An arginine projects from a helix of the target, a helix-turn-helix domain-containing protein from Burkholderiaceae, with acidic residues on either side and a phenylalanine one turn away. A 119-residue nanobody was modelled against this patch. All structures and binding outcomes described here came from computation, and none from experiment.

Target sequence: MVQEKPFAYVLRRLRETKGRWPDASAGSGVPVSTVRKIAQGQIANPRNDTVEALADYFHRLDEFTASNGRREEQVAA

Starting nanobody: QVQLQESGGGLVQAGGSLRLSCAASGSDLSGLDFGWYRQAPGKLRELVAAINFKSYAMYADSVKGRFTISRDNAKNTVYLQMNSLKAEDTAVYYCNADRFRSGRREDYWGQGTQVTVSS

The two are predicted to dock like this:
């Protein structure tokens, strides 16, 4: 089953973290002006690497706040 | 390919300090994000601290103010400075490196280093 698409996820999370876009910029490496434009709907088709960098930041942020329920991927190498 | 080796674990009294190191080696170490995870017996592995390729650091609430992640790109080494250690910090600590390139997630893990905090 397809989950939330990466760009939709990024938009939702940016909206949820309004006021903290400088943190998203620092954590993703995406310039804050680009983060702001994406969040404000001023970029309809951002680059894939920009979307993935922001998605990775939010996934990492969510990983810190997850309870103990991450089962599907993490196996010690 | 990237190889990671942790060091610096051991036995320490509550309130003490340890510094973990994670030495990275391989053919291309650019663009890597690093994380320190820990796993206590009977618990799931949890992310403790992360530092991205631009040195932006993030921490679990349980360690904020006590742990500091840093990286030395000249030595390809990531550190976790652990201060004010508590018994609940007892775990195996794992270094992780990852990056997203060319549509693929690259994910590398070390073998782990034991940290035991005694009271």
């Amino acid at each position: 089953m397809v989950q939330e698409k990466p760009f939709a996820y990024v938009l939702r999370r940016l909206r949820e973290t309004k006021g903290r876009w400088p943190d998203a910029s620092a954590g993703s490496g995406v310039p804050v002006s680009t983060v702001r434009k994406i969040a404000q709907g001023q970029i309809a088709n951002p680059r894939n690497d920009t979307v993935e960098a922001l998605a990775d930041y939010f996934h990492r942020l969510d990983e810190f706040t997850a309870s103990n329920g991450r089962r599907e991927e993490q196996v010690a190498a | 390919q990237v190889q990671l080796q942790e060091s610096g674990g051991g036995l320490v009294q509550a309130g003490g300090s340890l510094r973990l190191s994670c030495a990275a080696s391989g053919s291309d170490l650019s663009g890597l994000d690093f994380g320190w995870y820990r796993q206590a017996p009977g618990k799931l592995r949890e992310l403790v601290a992360a530092i991205n390729f631009k040195s932006y650091a993030m921490y679990a609430d349980s360690v904020k103010g006590r742990f500091t992640i840093s990286r030395d790109n000249a030595k390809n080494t990531v550190y976790l400075q652990m201060n004010s250690l508590k018994a609940e910090d007892t775990a195996v600590y794992y270094c992780n490196a990852d990056r997203f390139r060319s549509g693929r997630r690259e994910d590398y893990w070390g073998q782990g280093t034991q940290v035991t905090v005694s009271s």

Numbering runs sequentially along each chain, without an antibody scheme. At the start, that arginine, target R60, formed a salt bridge with binder D98 in CDR3. Binder L47, A50, M58 and A60 gathered around target F64, while CDR2 reached target A26 to G29. A script chose the mutations, always applying them to the running best.

## Round 1: positions 56 and 106

Y to I at position 56, with E to V at position 106, was predicted to be deleterious. Binder Y56 in CDR2 had rested on target A26 and G27, whereas E106 in CDR3 had no stable partner. The variant could not be docked reliably, leaving the cause unclear.

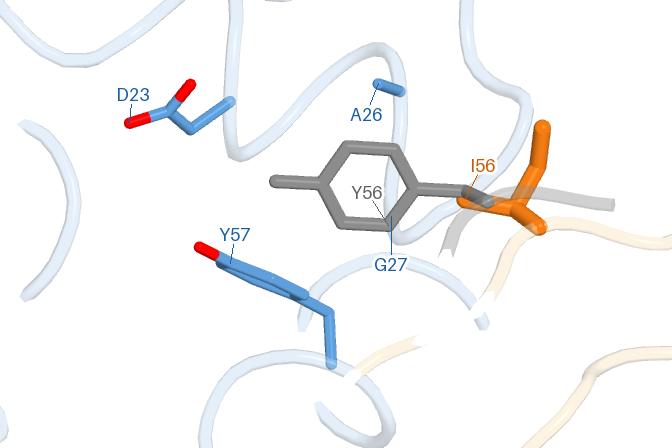
Y to I at position 56 near target A26 and G27, with the old side chain gray, the new one orange and target residues blue. Only one of the repeated predictions is pictured each time, with dashes for its possible hydrogen bonds; a bond that most other predictions lack is treated as absent in the text.

## Round 2: all three CDRs

Four mutations came together: D to Y at position 33, F to T at 53, Y to I at 56 and R to Y at 104. The set was predicted to be strongly beneficial and became the running best.

Binder D33 in CDR1 had only grazed target R60. Y33 lay against target A53 and D56 and hydrogen-bonded to R60 through its backbone. Binder I56 covered target G27, while positions 53 and 104 remained unengaged. The pose shifted, adding hydrogen bonds from binder N52 to the target S28 backbone and from binder N96 to target R60, but breaking the salt bridge between binder R105 and target D56. Replacing an acid with a ring beside target D56 plausibly helped, although no mutation was isolated.

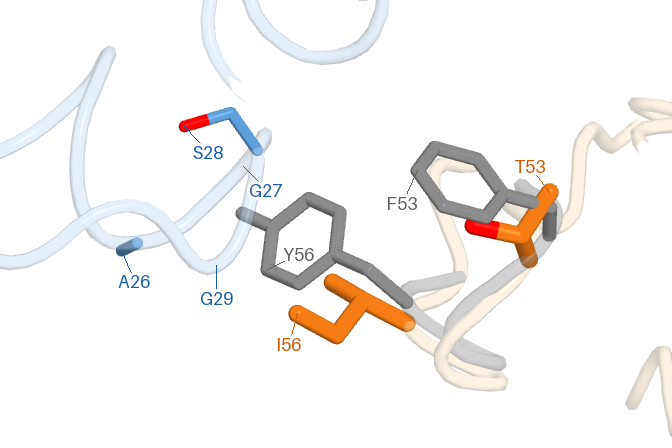
Y to I at 56 and F to T at 53 near target A26 to G29, with the old binder superposed on the new pose.

## Round 3: positions 98 and 100

D to E at position 98 and F to L at position 100 were jointly predicted to be deleterious. In a shifted pose, the longer acid kept its salt bridge to target R60 and gained a hydrogen bond to H59, but stayed near the like-charged D56. Binder F100 had covered target E52 and A55, and leucine reached only E52. That smaller footprint may have contributed.

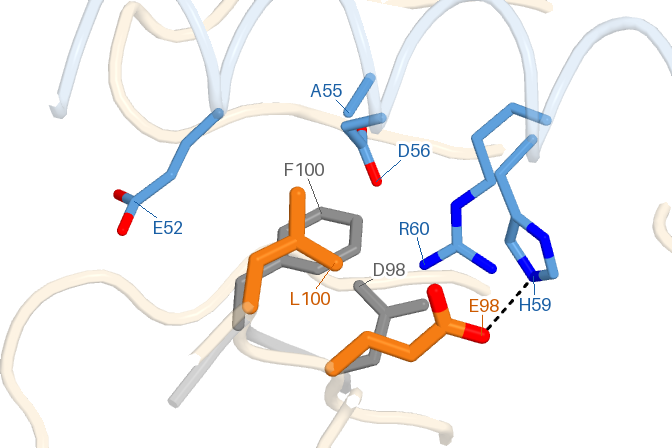
D to E at 98 and F to L at 100, with target E52, A55, D56, H59 and R60.

## Round 4: position 33

On its own, Y to L at position 33 was predicted to be deleterious. Leucine touched target D56 and R60 but missed A53, and binder F100 moved from target E52 and A55 to P6. New hydrogen bonds from binder F34 and D98 did not compensate. A flat ring seemed to suit this helix surface better than a branched chain.

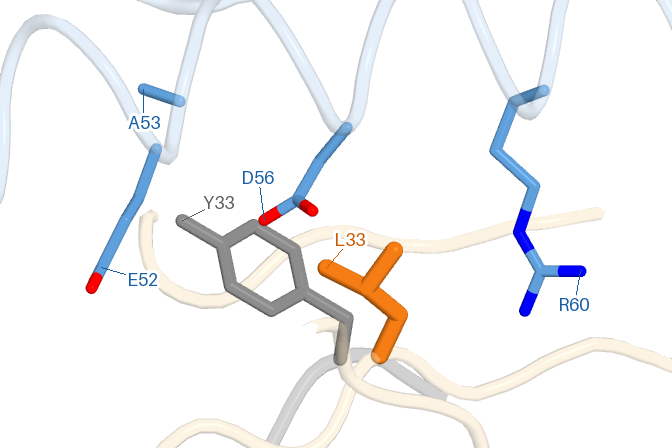
Y to L at 33 beside target A53, D56 and R60.

## Round 5: positions 33, 50, 100 and 105

Y to K at position 33, A to L at 50, F to A at 100 and R to Q at 105 were predicted to be strongly deleterious together. No dependable pose emerged. Two rings that had lain on the target helix were gone, binder A50 had grown beside target R60, and the binder arginine near target H59 was replaced, so blame could not be assigned.

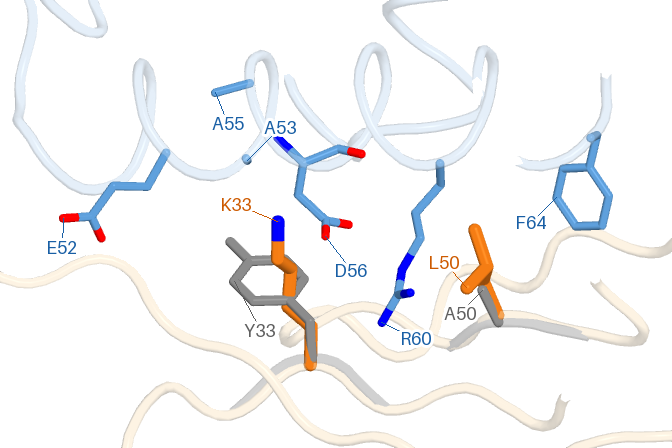
Y to K at 33 and A to L at 50, superposed on the earlier pose near target A53, D56, R60 and F64.

## Round 6: positions 50 and 96

The pairing of A to Q at position 50 with N to E at position 96 was predicted to be severely deleterious. Both original residues had met target R60, A50 by packing and N96 by a hydrogen bond. Glutamate might in principle pair with arginine, yet the complex no longer took a trustworthy pose. The longer side chains may have crowded the site.

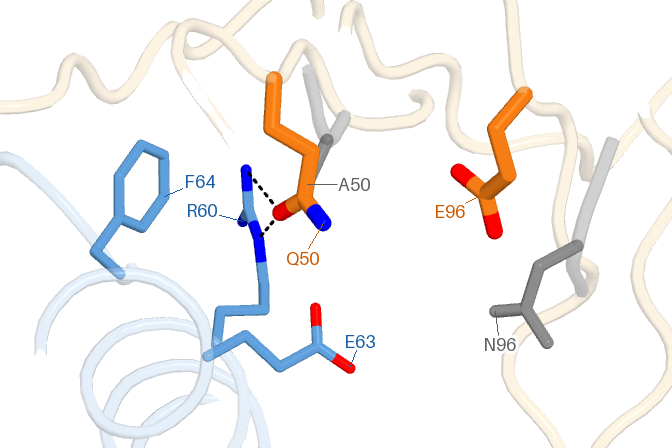
A to Q at 50 and N to E at 96, with target R60, E63 and F64.

## Round 7: positions 33, 52, 96 and 103

This round combined Y to G at position 33, N to W at 52, N to D at 96 and G to E at 103, and was predicted to be strongly deleterious. The binder's placement became uncertain. Besides removing the Y33 ring, the set altered both binder asparagines that had hydrogen-bonded to the target, N52 to the S28 backbone and N96 to R60. Binder G103 had been peripheral.

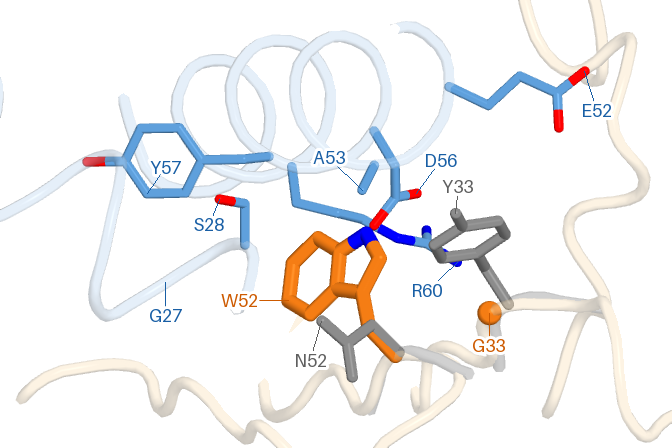
N to W at 52 and Y to G at 33, superposed on the earlier pose near target S28, A53 and D56.

## Round 8: position 50

A single mutation, A to Y at position 50, was predicted to be strongly deleterious. Alanine had fitted against target R60, and with tyrosine no credible pose remained. Together with the leucine and glutamine variants, this suggested room for only a small side chain.

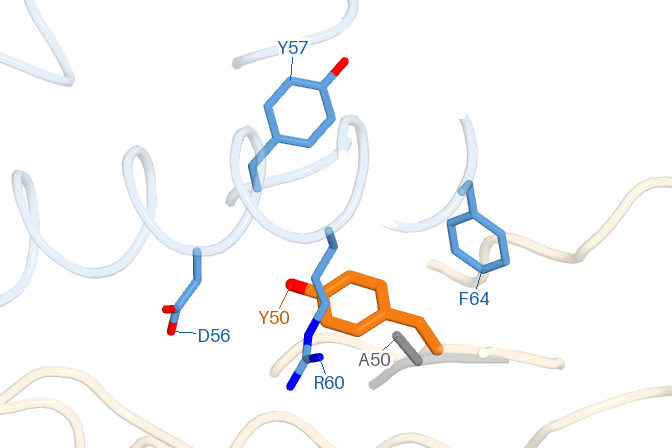
A to Y at 50 among target D56, Y57, R60 and F64.

## Round 9: position 33

Y to K at position 33, now alone, was predicted to be deleterious. Lysine made a salt bridge with target D56 but gave up the contact with A53 and the backbone hydrogen bond to R60. Binder N96 also lost its bond to target R60. An exposed ion pair was apparently a poor trade for the ring's packing.

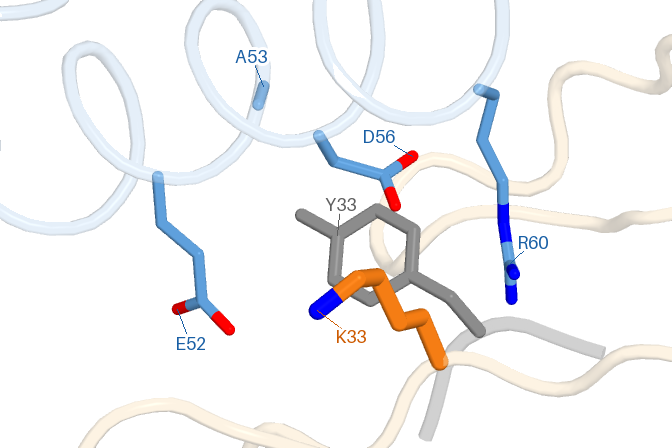
Y to K at 33 beside target A53, D56 and R60.

## Round 10: position 107

D to Q at position 107 was predicted to be beneficial, and the variant took over as the running best. Neither residue made steady contact with the target, but nearby binder R105 gained a salt bridge to target E63. Removing the negative charge may have freed that arginine or eased the approach to an acidic helix.

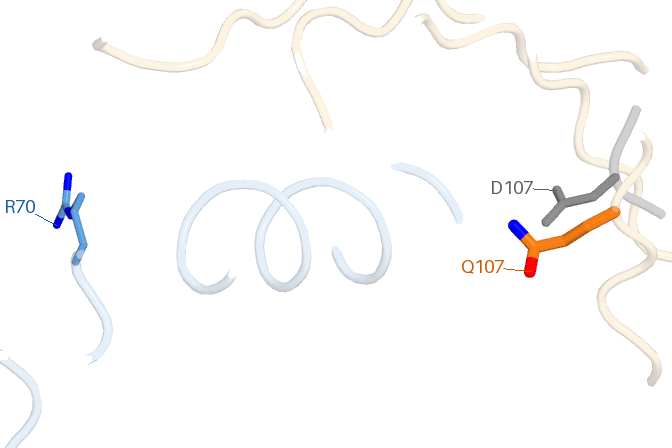
D to Q at 107, with target R70.

## Round 11: CDR3

D to G at position 98, S to R at 102, Y to R at 104 and R to G at 105 were predicted, as a group, to be strongly deleterious. The glycines erased salt bridges to target R60 and E63, and neither new arginine found a partner. Binder Y33 also lost its hold on target A53 and R60, perhaps because a more flexible CDR3 unsettled its neighbours.

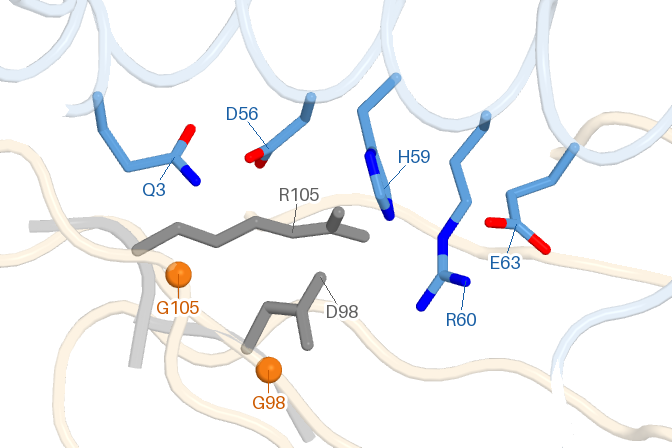
D to G at 98 and R to G at 105, with target D56, H59, R60 and E63.

## Round 12: position 100

Next came F to N at position 100, which was predicted to be deleterious. Phenylalanine had by then spanned target E52, A55, D56 and H59. Asparagine merely brushed this patch, and binder D98 lost its salt bridge to target R60. Although largely polar, the patch seemed to favor a broad ring over its side-chain stems.

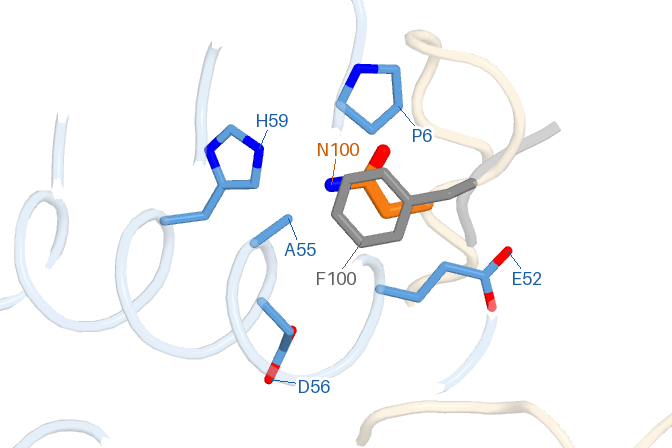
F to N at 100 over target E52, A55, D56 and H59.

## Round 13: positions 56 and 103

I to V at position 56 and G to A at position 103 were together predicted to be strongly deleterious. Valine still met target G27, and alanine, like glycine, only skimmed target Q3, E4 and P6. Binder K54 lost its hydrogen bond to the target G29 backbone, but the contacts hardly explained so large an effect.

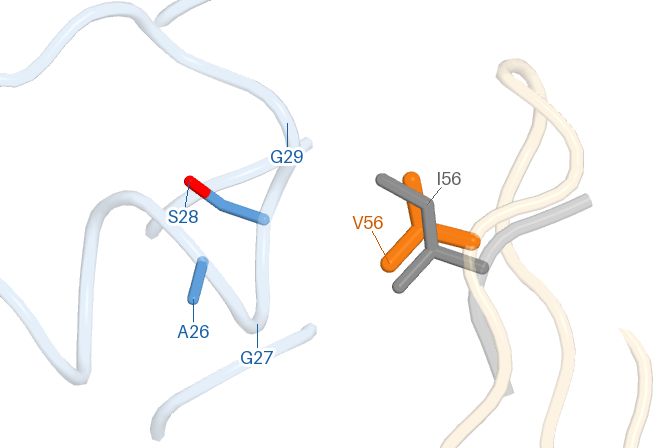
I to V at 56 beside target A26 to G29.

## Round 14: position 103

G to D at position 103 was predicted to be neutral, and the running best stood. Aspartate formed a salt bridge to target K5, where glycine had made only glancing contacts. At this rim, the cost of stripping water from both charges may have cancelled their attraction.

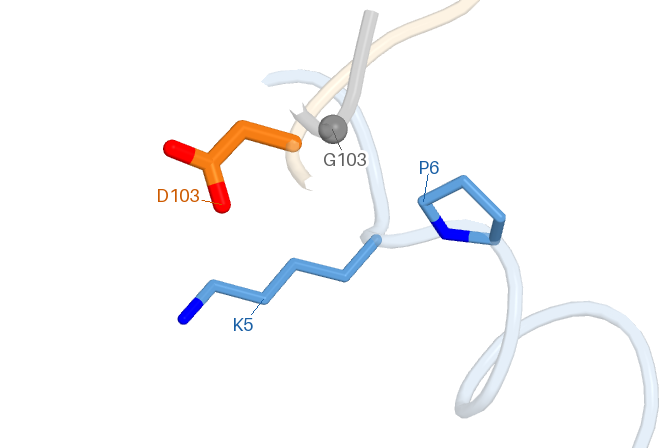
G to D at 103 near target K5 and P6.

## Round 15: positions 33, 58, 100 and 105

The combination of Y to D at position 33, M to Y at 58, F to S at 100 and R to T at 105 was predicted to be severely deleterious. It yielded no reliable complex. Both helix-covering rings disappeared, as did the salt bridge to target E63 and the methionine nestled among target Y57, L61 and F64. Any of these losses could have contributed.

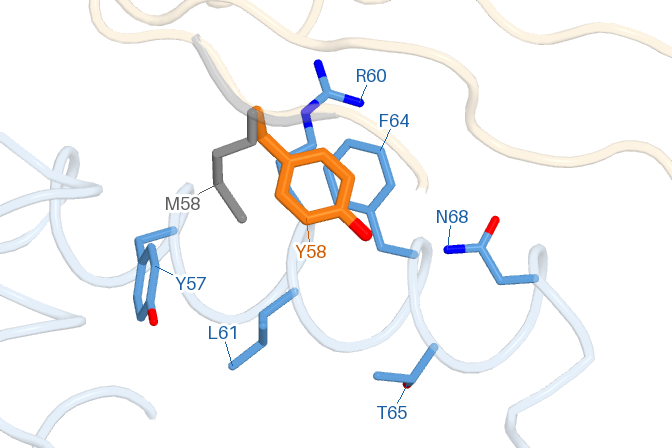
M to Y at 58, superposed on the earlier pose near target Y57, L61 and F64.

## Round 16: positions 58 and 105

M to I at position 58, alongside R to L at position 105, was predicted to be strongly deleterious. Isoleucine touched target R60 and F64 but no longer Y57 or L61, suggesting that methionine's unbranched reach suited this hydrophobic patch. Leucine kept contact with target H59 but could not pair with E63. The two effects were not separable.

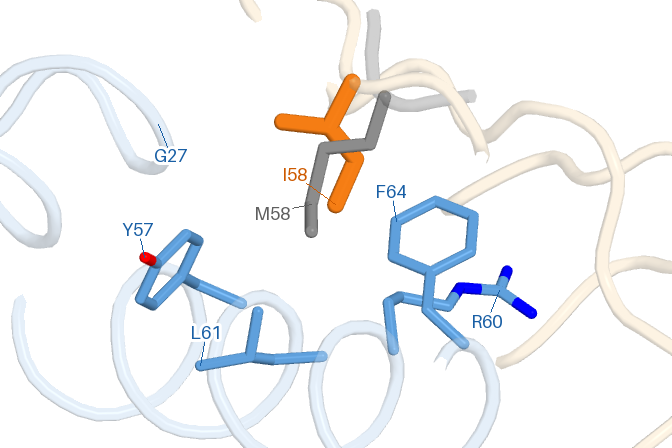
M to I at 58 among target Y57, R60, L61 and F64.

## Round 17: positions 33 and 54

Y to N at position 33 with K to A at position 54 was predicted to be deleterious. Asparagine retained only the contact with target D56, losing A53 and R60, and alanine dropped the hydrogen bond to the target G29 backbone. The result agreed with earlier replacements of the tyrosine, though either mutation could have been responsible.

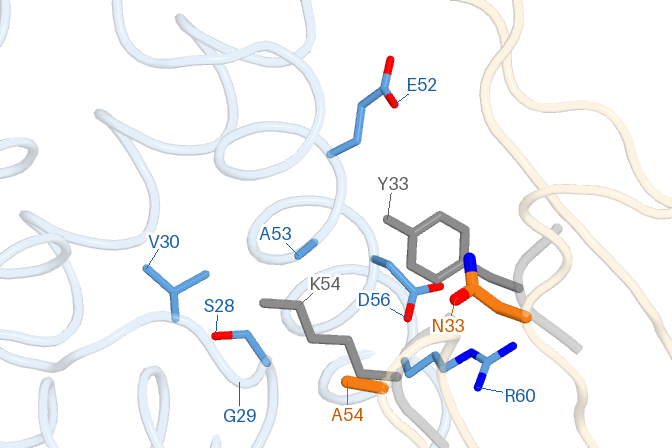
Y to N at 33 and K to A at 54, with target G29, A53, D56 and R60.

## Round 18: positions 29 and 106

L to F at position 29 and E to V at position 106 were predicted to be beneficial as a pair, and both entered the running best. Neither position engaged the target before or after, and binder F100 even lost contact with target A55. The contacts offered no explanation; altered loop shape or reduced negative charge were possibilities.

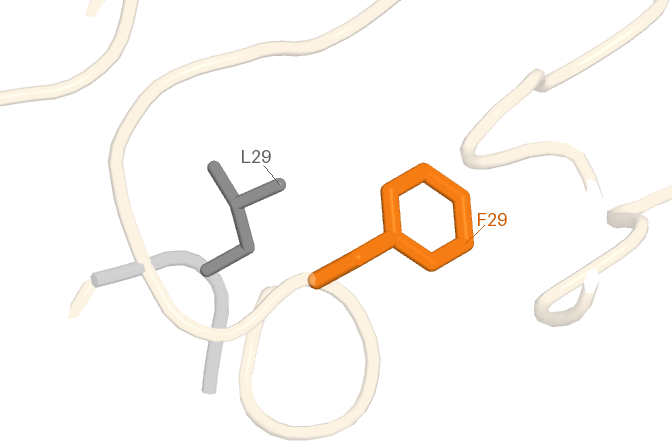
L to F at 29, with the old binder superposed on the new pose and no target residue close enough to show.

## Round 19: position 98

D to A at position 98 was predicted to be neutral and was not carried forward. Alanine surrendered the salt bridge to target R60 but also ended the like-charge encounter with D56. Binder R105 switched from target E63 to D56, and binder F100 regained target A55. Attraction and repulsion at the aspartate had probably been near balance.

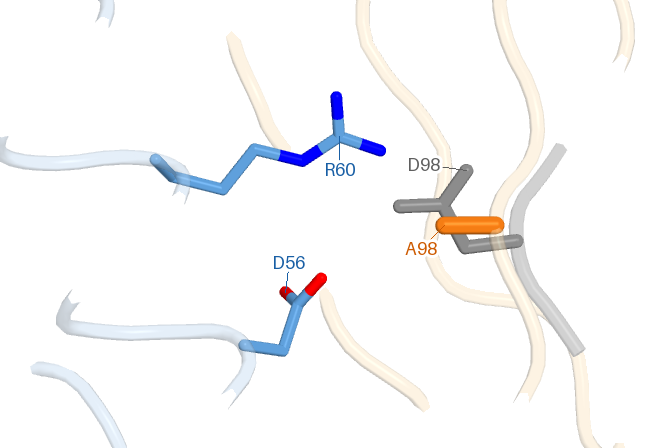
D to A at 98 between target D56 and R60.

## What the target favored

The overall best design came from round 18 and combined the mutations of rounds 2, 10 and 18. Its modelled interface was confident, and it was predicted to be a large improvement on the start.

Final nanobody: QVQLQESGGGLVQAGGSLRLSCAASGSDFSGLYFGWYRQAPGKLRELVAAINTKSIAMYADSVKGRFTISRDNAKNTVYLQMNSLKAEDTAVYYCNADRFRSGYRVQYWGQGTQVTVSS

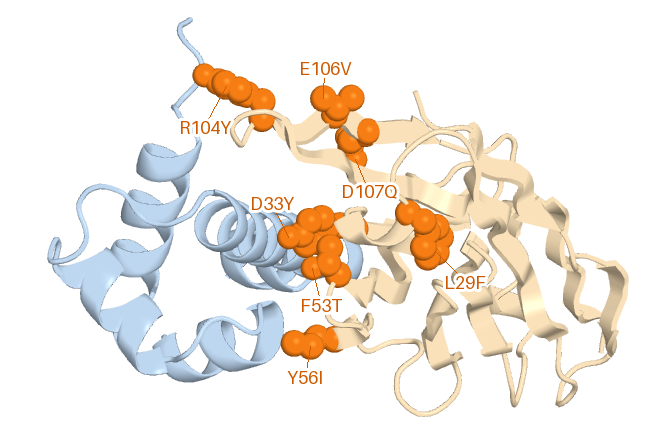
The final complex, with the target pale blue, the binder pale orange and side chains that differ from the start as orange spheres.

The predictions favored aromatic cover for the target helix, with tyrosine at binder position 33 over A53 and D56, and phenylalanine at 100 over E52, D56 and H59. Target R60 was best enclosed by a small residue at binder position 50, with hydrogen bonds from binder Y37 and N96. On evidence from combined mutations only, the models also preferred methionine at 58 against target Y57, L61 and F64, and arginine at 105 near target E63. The same caution applied to binder N52, K54 and I56 along target G27 to G29.

The changes to avoid, by these predictions, were bulk at position 50 and the loss of either ring. Uncharged residues at 106 and 107 accompanied predicted gains, but a salt bridge alone was a poor guide: adding one at 33 or 103 brought no computed benefit, and removing the one at 98 carried no clear cost.